# Antibody Fv design against a fibronectin type-III domain-containing protein

The target is a fibronectin type-III domain-containing protein from Hypocreales.

Target sequence (residues cited without a prefix): MADVPSETSTASLRPEPIVEEEEVSVTNGTVAIRWDVKGGKDRPHKAYMNTNYRLEGSPNIQGITISSSIPVKVLCYGGNPDDSPDLVLDGPTDGKNTFTPIRLASYRVEAR

Starting Fv (heavy chain H: and light chain L:, each numbered sequentially): VH: EVQLVESGGGLVQPGGSLRLSCAASGFDLDDVKMSWVRQAPGKGLEWVSLIDTEGKTNYADSVKGRFIISRDNSKNTLYLQMNSLRAEDTAVYYCARLALISQMDVWGQGTTVTVSS VL: DIQLTQSPSFLSASVGDRVTITCRASQGSDYGLAWYQQKPGKAPKLLIYGADNLQSGVPSRFSGSGSGTEFKLTISSLQPEDFATYYCQQRYSGYIYTFGQGTRLEIK

In silico complex, binder last:
């Protein structure tokens, strides 16, 4: 082991990439995501592709807006991204897509 | 209408084998995670096994190495192959569909397995 | 070992009472806890998912709360049809699933 070189994805579970509303922009290699939280304020994020991010507090997510320059998918997990994704959301979206509330704890964005 | 119907239960001697089936209707098995859960007489629910949409599986320690979960998507049917059966495997066996975060939103009626000499 | 312990294991209450059942986990999980109702001779029925979300078709007198290692199921005004056994259930990383031992609720 040492000798655990394949642990970078777990070790790279990054904090929530929270941004200000005015700072949210789509650039090469990044995706803007707005999470609609049941019982809370929306969470605007600026996320790098192929990077695992935490959703602090396992919020009840009931909607998403995805702004991207290319087709993407957002892989969502009810826990750490060790298992298969629990929800996969296609972007960019046309406005906000809503769904039945689901507690999510982490996500990553990949090209599709 | 979404429905799960288990079959294949019966009386079997210790050391024997039995294969349970769970026929699904109203949805495709390959779109969701599926699980087996058992309940011994007068006892609580015990998780047995899971298979996900990619074919990954896991088992409770009590059955690992003896039970095999599988599915046949062309028949929309889930299976549990039970080998080396023991008296403590006596239970009603339910199949269940897992919703998004793996809560079990649809259950079959159960099929009874009795392991007795 | 990961264990879910429900309290009480047995509860007797009157129609109209407010009832609370507690589920305590030996280990925390990011996954939301689920609650099930099971009547004698029947398969379990999902009541609550994600700790506090009510499943479609379940009466609004049922509610869930909690996080981390302690969760509660509350029935705000007990009805005769609520006689049943209740189970909590948690998921852990690596597809590990655990049920609590159950709480049997009898109506006085």
């Amino acid at each position: 082991m040492a000798d655990v070189p394949s642990e970078t994805s777990t070790a790279s579970l990054r904090p929530e990439p929270i941004v200000e509303e005015e700072e949210v922009s789509v650039t090469n290699g990044t995706v803007a995501i707005r999470w609609d939280v049941k019982g809370g304020k929306d969470r605007p994020h600026k996320a790098y592709m192929n990077t695992n991010y935490r959703l602090e507090g396992s919020p009840n997510i009931q909607g998403i807006t995805i702004s991207s320059s290319i087709p993407v998918k957002v892989l969502c997990y009810g826990g750490n991204p060790d298992d298969s994704p629990d929800l996969v959301l296609d972007g960019p979206t046309d406005g906000k897509n809503t769904f039945t509330p689901i507690r999510l704890a982490s996500y990553r964005v990949e090209a599709r | 209408e979404v429905q799960l119907v288990e079959s294949g239960g019966g009386l079997v001697q210790p050391g024997g084998s039995l294969r349970l089936s769970c026929a699904a209707s109203g949805f495709d098995l390959d779109d969701v995670k599926m699980s087996w859960v058992r309940q011994a007489p007068g006892k609580g629910l015990e998780w047995v096994s899971l298979i996900d949409t990619e074919g990954k599986t896991n088992y409770a320690d009590s059955v690992k190495g003896r039970f095999i979960i599988s599915r046949d998507n062309s028949k929309n049917t889930l299976y549990l192959q039970m080998n080396s059966l023991r008296a403590e495997d006596t239970a009603v066996y339910y199949c269940a569909r897992l919703a998004l975060i793996s809560q079990m939103d649809v259950w079959g009626q159960g099929t009874t397995v009795t392991v007795s000499s | 070992d990961i264990q879910l312990t429900q309290s009480p294991s047995f509860l007797s209450a009157s129609v109209g009472d407010r009832v609370t059942i507690t589920c305590r986990a030996s280990q925390g999980s990011d996954y939301g806890l689920a609650w099930y109702q099971q009547k004698p001779g029947k398969a379990p029925k999902l009541l609550i998912y994600g700790a506090d979300n009510l499943q479609s078709g379940v009466p609004s007198r049922f509610s869930g709360s909690g996080s981390g290692t302690e969760f509660k199921l509350t029935i705000s005004s007990l009805q005769p049809e609520d006689f049943a056994t209740y189970y909590c259930q948690q998921r852990y990383s690596g597809y590990i699933y655990t049920f609590g031992q159950g709480t049997r609720l009898e109506i006085k």

All structures and effects on binding here are a model's predictions, presumably reasonable but not measured.

## L:G50→R and L:G94→W

L:G50 in CDR-L2 and L:G94 in CDR-L3 make backbone hydrogen bonds to R103 and D83, respectively. Modelled with the target, this candidate is seemingly a far weaker binder than the starting template. It has no reliable pose. Large side chains may crowd these close approaches, though neither change is tested alone.

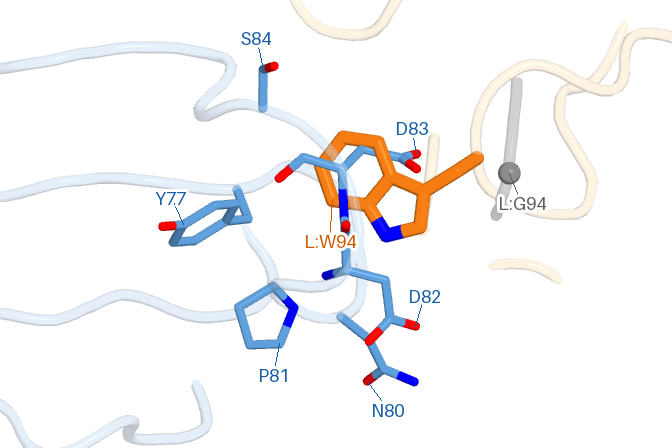
L:G94→W overlaid on the template's pose near D83 and S84, with the old residue gray, the new orange and the target blue. Dashes in these pictures mark polar contacts in a single prediction; the discussion ignores those that don't recur across predictions.

## H:S102→T

H:S102 in CDR-H3 has no lasting target contact. The binder with threonine is predicted to roughly match the template, which stays. The new side chain also finds no partner, and contacts gained elsewhere, L:Y49 with T100 and L:S93 with E7, bring no evident benefit.

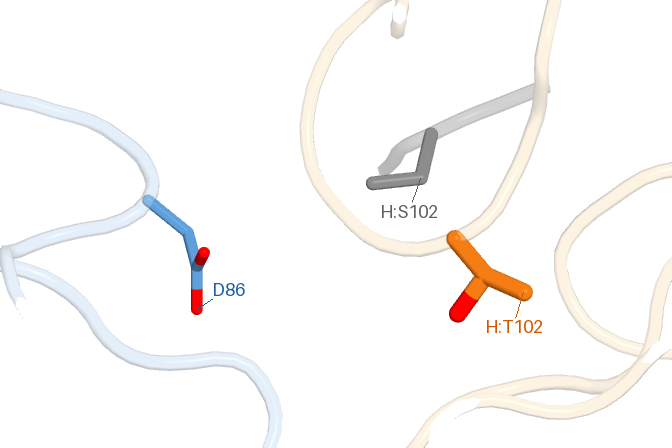
H:S102→T, shown with target D86.

## L:N53→V

L:N53 in CDR-L2 hydrogen-bonds to the loop residues K38 and N60. With valine, predicted affinity falls far below the template's. No dependable pose emerges, plausibly because valine's side chain can neither donate nor accept a hydrogen bond.

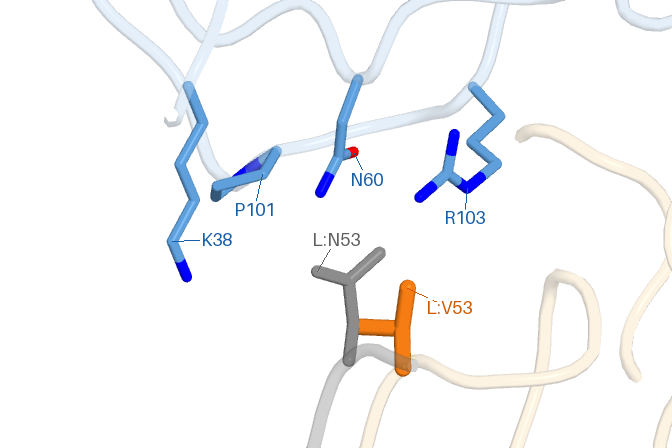
L:N53→V among K38, N60, P101 and R103.

## H:L100→Q

H:L100 in CDR-H3 rests against L87 and I102. This candidate's modelled binding outperforms the template's, and it becomes the new template. Glutamine keeps the I102 contact and hydrogen-bonds to the backbone of T100, while L:Y49 settles against T100. An amide probably suits this loop because it can satisfy exposed backbone groups that leucine cannot.

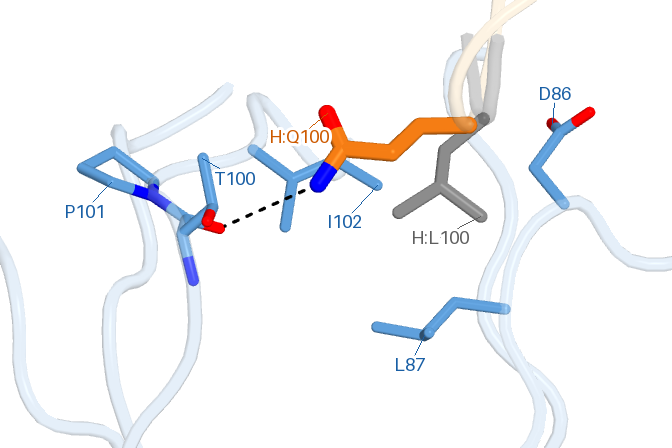
H:L100→Q beside L87, T100, P101 and I102.

## H:S102→T and L:D30→T

H:S102 has no steady partner, while L:D30 in CDR-L1 touches A105 and hydrogen-bonds through its backbone to S58. Together, the changes are expected to tighten binding, and both are carried forward. L:T30 keeps A105 and now hydrogen-bonds to the backbone of G78. It is the likelier contributor, since H:T102 still contacts nothing and was neutral alone in the earlier template.

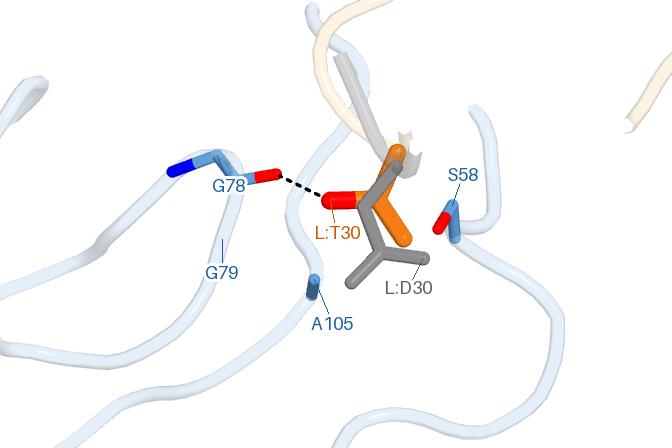
L:D30→T near S58, G78, G79 and A105.

## L:N53→E

The asparagine at L:53 links K38 and N60. The glutamate candidate is seemingly a weaker binder than the template in the model. It forms a salt bridge with K38, bonds to N60 and touches P101, but neighboring L:D52 loses its bond to N60. The longer, charged side chain may disturb the local arrangement more than its salt bridge repays.

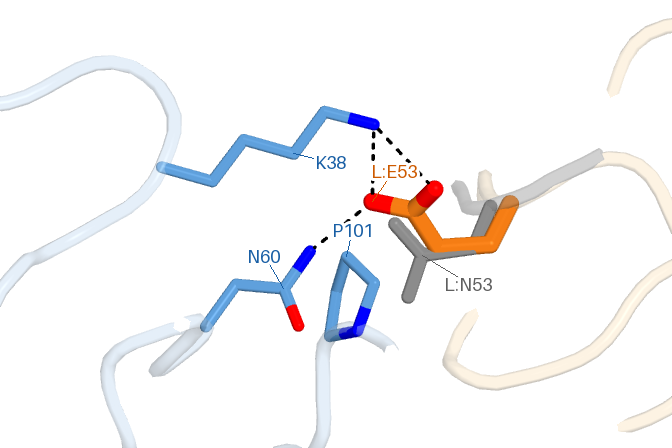
L:N53→E with K38, N60 and P101.

## H:L29→I

H:L29 in CDR-H1 makes no persistent target contact. The binder with isoleucine is computed to be about level with the template and is not adopted. Isoleucine also stays clear of the target, so this conservative swap probably leaves the interface alone.

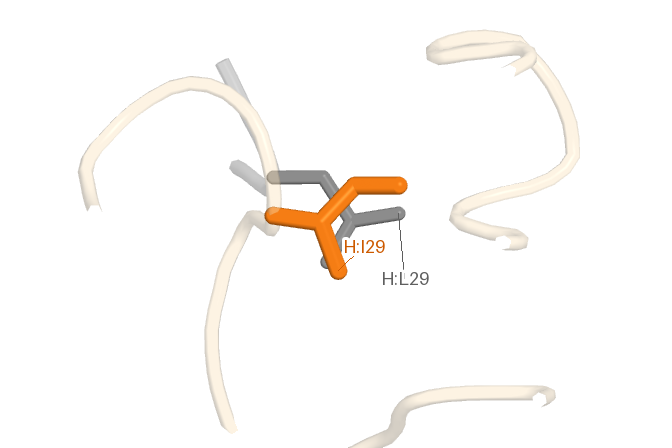
H:L29→I, with no target residue near enough to draw.

## L:T30→G

L:T30 bonds to the backbone of G78 and lies against A105. With glycine, predicted affinity drops relative to the template. These contacts vanish and the backbone bond to S58 returns. Aspartate also made that bond, which suggests it is a poor substitute for threonine's contacts.

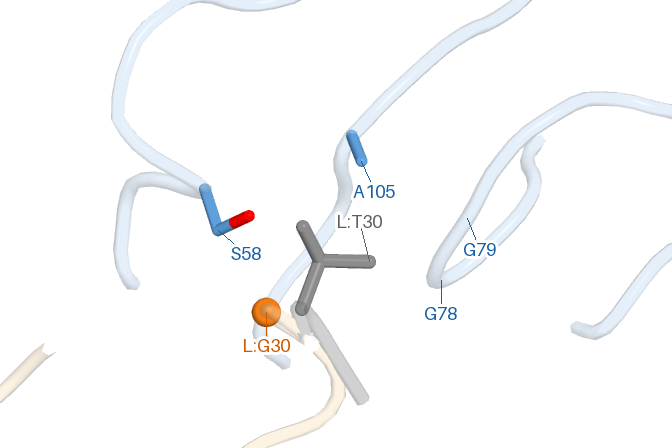
L:T30→G near S58, G78, G79 and A105.

## H:K56→A and L:D52→L

H:K56 in CDR-H2 has no stable target contact, whereas L:D52 in CDR-L2 hydrogen-bonds to N60 and forms a salt bridge with R103. The candidate's predicted binding falls far short of the template's. Its pose is uncertain. Removing R103's acidic partner is the natural suspect, but the pairing prevents firm attribution.

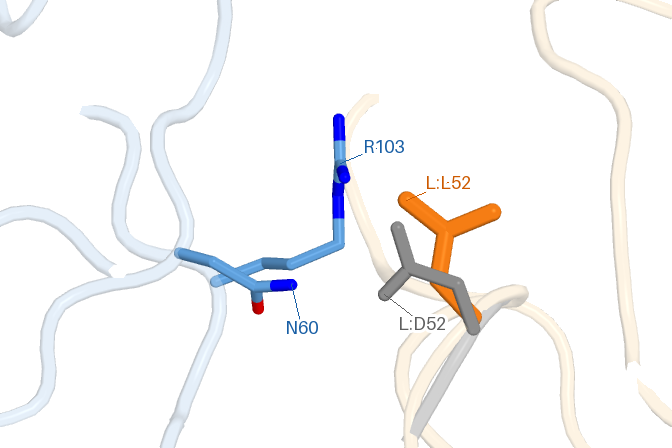
L:D52→L beside N60 and R103.

## L:N53→Q

This change keeps the amide with which L:N53 bonds to K38 and N60, but lengthens its reach. The candidate is expected to bind more loosely than the template. Glutamine bonds to K38 and contacts P101, yet only leans against N60, and L:Y95 loses its packing with D83. Alongside valine and glutamate, this suggests the site needs both polarity and asparagine's length.

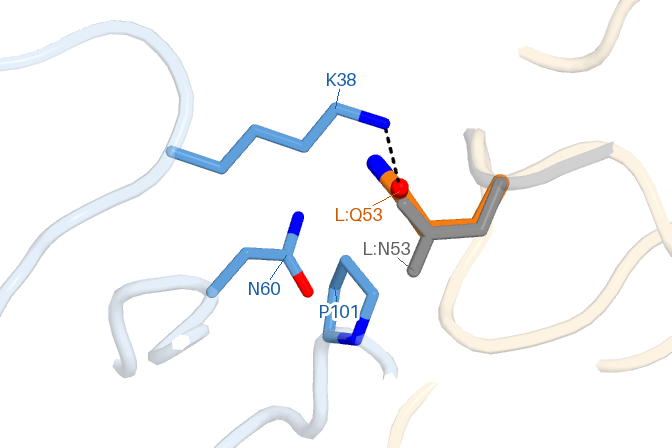
L:N53→Q with K38, N60 and P101.

## H:A99→P and H:I101→G

In CDR-H3, H:A99 has no steady contact and H:I101 sits against D86 and I102. The modelled candidate is seemingly a stronger binder and becomes the template. Both new residues merely graze D86. However, H:K33 gains hydrogen bonds to S84 and the P85 backbone, and L:Y95 to the S84 backbone, while H:E54 releases S84. A reshaped, less bulky CDR-H3 may let this target loop seat better, though neither change is isolated.

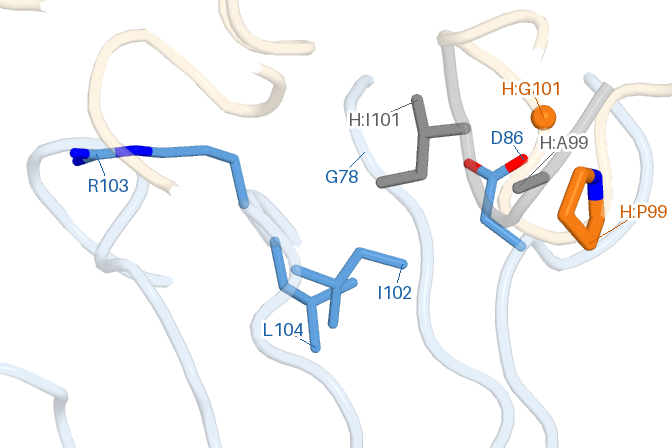
H:A99→P and H:I101→G near G78, D86, I102 and R103.

## H:D52→S

H:D52 in CDR-H2 hydrogen-bonds to S84. The binder with serine is predicted to roughly equal the template, which is retained. Serine only brushes S84, but H:E54 and H:K33 gain bonds to it, while L:R91, L:G94 and L:Y95 lose contacts with D83. The gains and losses may cancel.

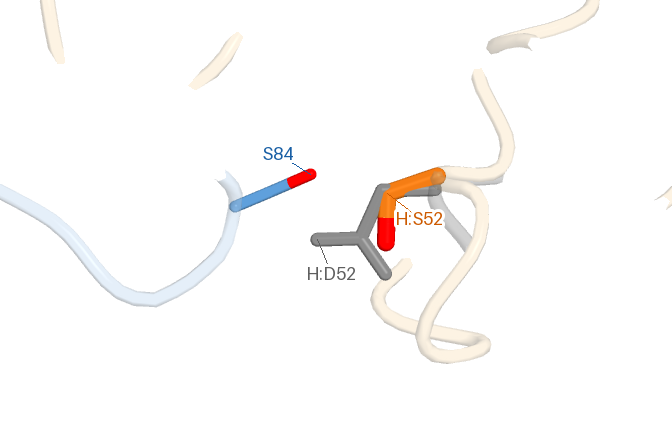
H:D52→S next to S84.

## H:K33→R and L:G50→Q

H:K33 in CDR-H1 bonds to S84 and P85 and forms a salt bridge with D86, while L:G50 bonds through its backbone to R103. Computed affinity decreases relative to the template. Arginine keeps the salt bridge, and glutamine adds contacts with I102 and R103. Yet L:T30 loses A105, L:Y49 loses T100 and L:D52 loses N60, so added bulk at either site may displace other contacts.

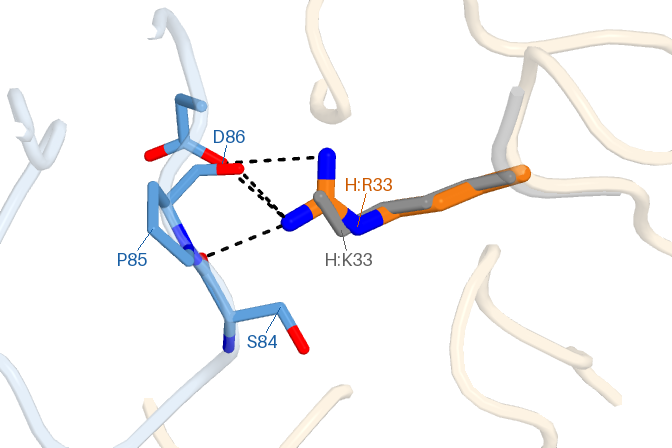
H:K33→R facing S84, P85 and D86.

## L:G32→W and L:D52→W

L:G32 in CDR-L1 just skims R103, and L:D52 engages R103 and N60. The candidate's modelled binding is far poorer than the template's. L:W32 contacts S58 and R103, and L:W52 lies against K38, N60 and R103, but the salt bridge disappears and H:K33, H:Q100 and L:T30 lose contacts. Aromatic bulk apparently cannot replace the polar pairing, although either change could be responsible.

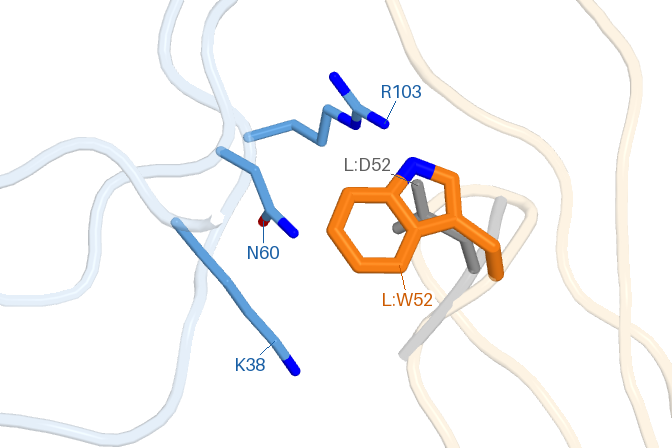
L:D52→W among K38, N60 and R103.

## H:G101→V and L:T30→D

H:G101 lightly touches D86, while L:T30 holds G78 and A105. This candidate is expected to bind far more loosely than the template. Valine contacts G78, D86 and I102, and aspartate trades the G78 bond for one to S58. The pose shifts, with H:K33 losing its bonds to S84 and P85, and H:Q100 its bond to T100. Both changes move back toward the starting chemistry, and both may contribute.

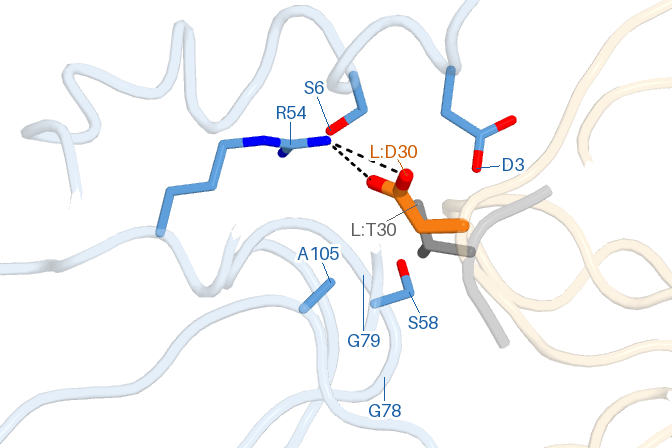
L:T30→D with S58, G78, G79 and A105 among the surrounding residues.

## L:G28→Y

L:G28 in CDR-L1 makes glancing contact with P5 and E7. In the model, the tyrosine candidate is seemingly no different as a binder, so the template stands. The ring only grazes S58, suggesting an edge position with room for bulk but little to gain.

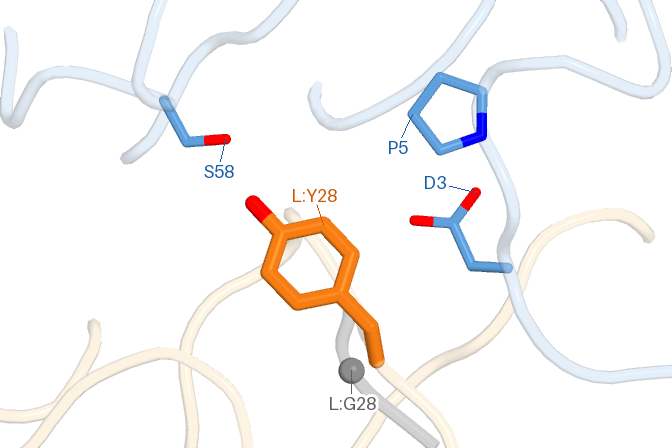
L:G28→Y near D3, P5 and S58.

## L:R91→A

L:R91 in CDR-L3 forms salt bridges with D83 and D86. The binder with alanine is predicted to underperform the template by a wide margin. Alanine makes no lasting contact, the pose moves, and H:K33 and H:Q100 lose hydrogen bonds. This single change points to arginine as an anchor on the acidic patch.

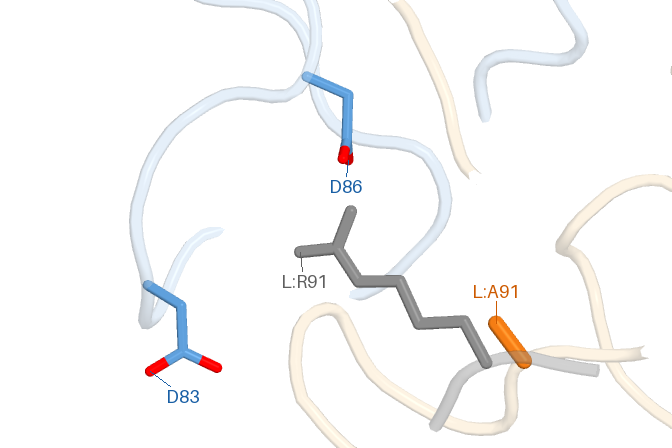
L:R91→A opposite D83 and D86.

## L:R91→K and L:Y95→G

L:R91 spans D83 and D86, while L:Y95, also in CDR-L3, lies against D83 and hydrogen-bonds to S84. Predicted affinity is greatly reduced relative to the template. Lysine pairs only with D86, glycine has no steady partner, and H:K33 and H:Q100 lose contacts. Lysine may lack the breadth of arginine's guanidinium group, but losing tyrosine could also explain the result.

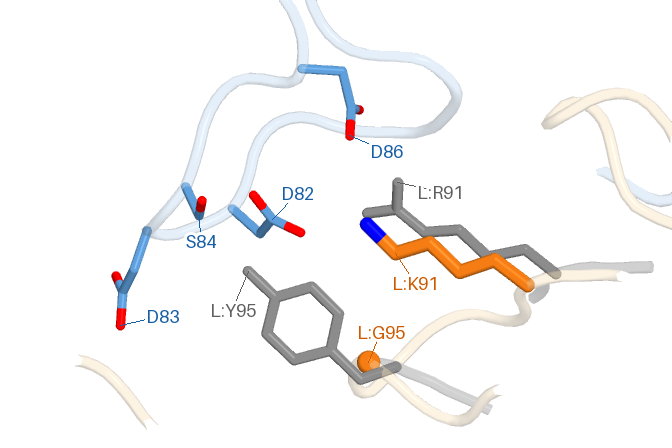
L:R91→K and L:Y95→G beside D82, D83, S84 and D86.

## The final design

The best design carries H:A99→P, H:L100→Q, H:I101→G, H:S102→T and L:D30→T. It is predicted to bind far better than the starting Fv, with a confidently modelled interface.

Final sequence: VH: EVQLVESGGGLVQPGGSLRLSCAASGFDLDDVKMSWVRQAPGKGLEWVSLIDTEGKTNYADSVKGRFIISRDNSKNTLYLQMNSLRAEDTAVYYCARLPQGTQMDVWGQGTTVTVSS VL: DIQLTQSPSFLSASVGDRVTITCRASQGSTYGLAWYQQKPGKAPKLLIYGADNLQSGVPSRFSGSGSGTEFKLTISSLQPEDFATYYCQQRYSGYIYTFGQGTRLEIK

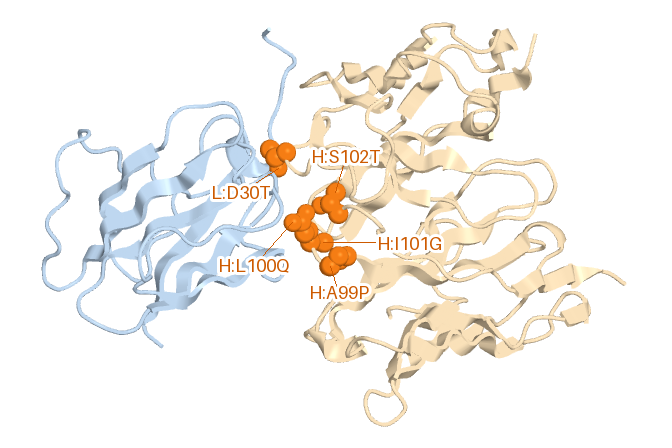
The final complex, with the target pale blue, the binder pale orange and the changed side chains as orange spheres.

## What the predictions favor

At the acidic stretch from D83 to D86, the predictions favor positive charge, with arginine at L:91 and lysine at H:33. L:Y95 and the backbone of L:G94 add support, while H:52 tolerates serine. Around K38, N60 and R103, they favor short polar side chains: asparagine at L:53 and, on evidence from paired changes, aspartate at L:52.

Exposed target backbone appears to suit neutral hydrogen-bonding groups, with glutamine at H:100 for T100 and P101, and threonine at L:30 for G78. Proline at H:99 and glycine at H:101 are favored as a pair. The changes at H:29, H:102 and L:28 make little predicted difference.

The predictions argue against removing the charged anchors, lengthening L:53 or putting hydrophobic residues at L:52 and L:53. Enlarging the glycines at L:32, L:50, L:94 and H:101 also looks risky, though each is tested only alongside another change. Added contacts do not guarantee better predicted binding, especially when existing polar interactions give way.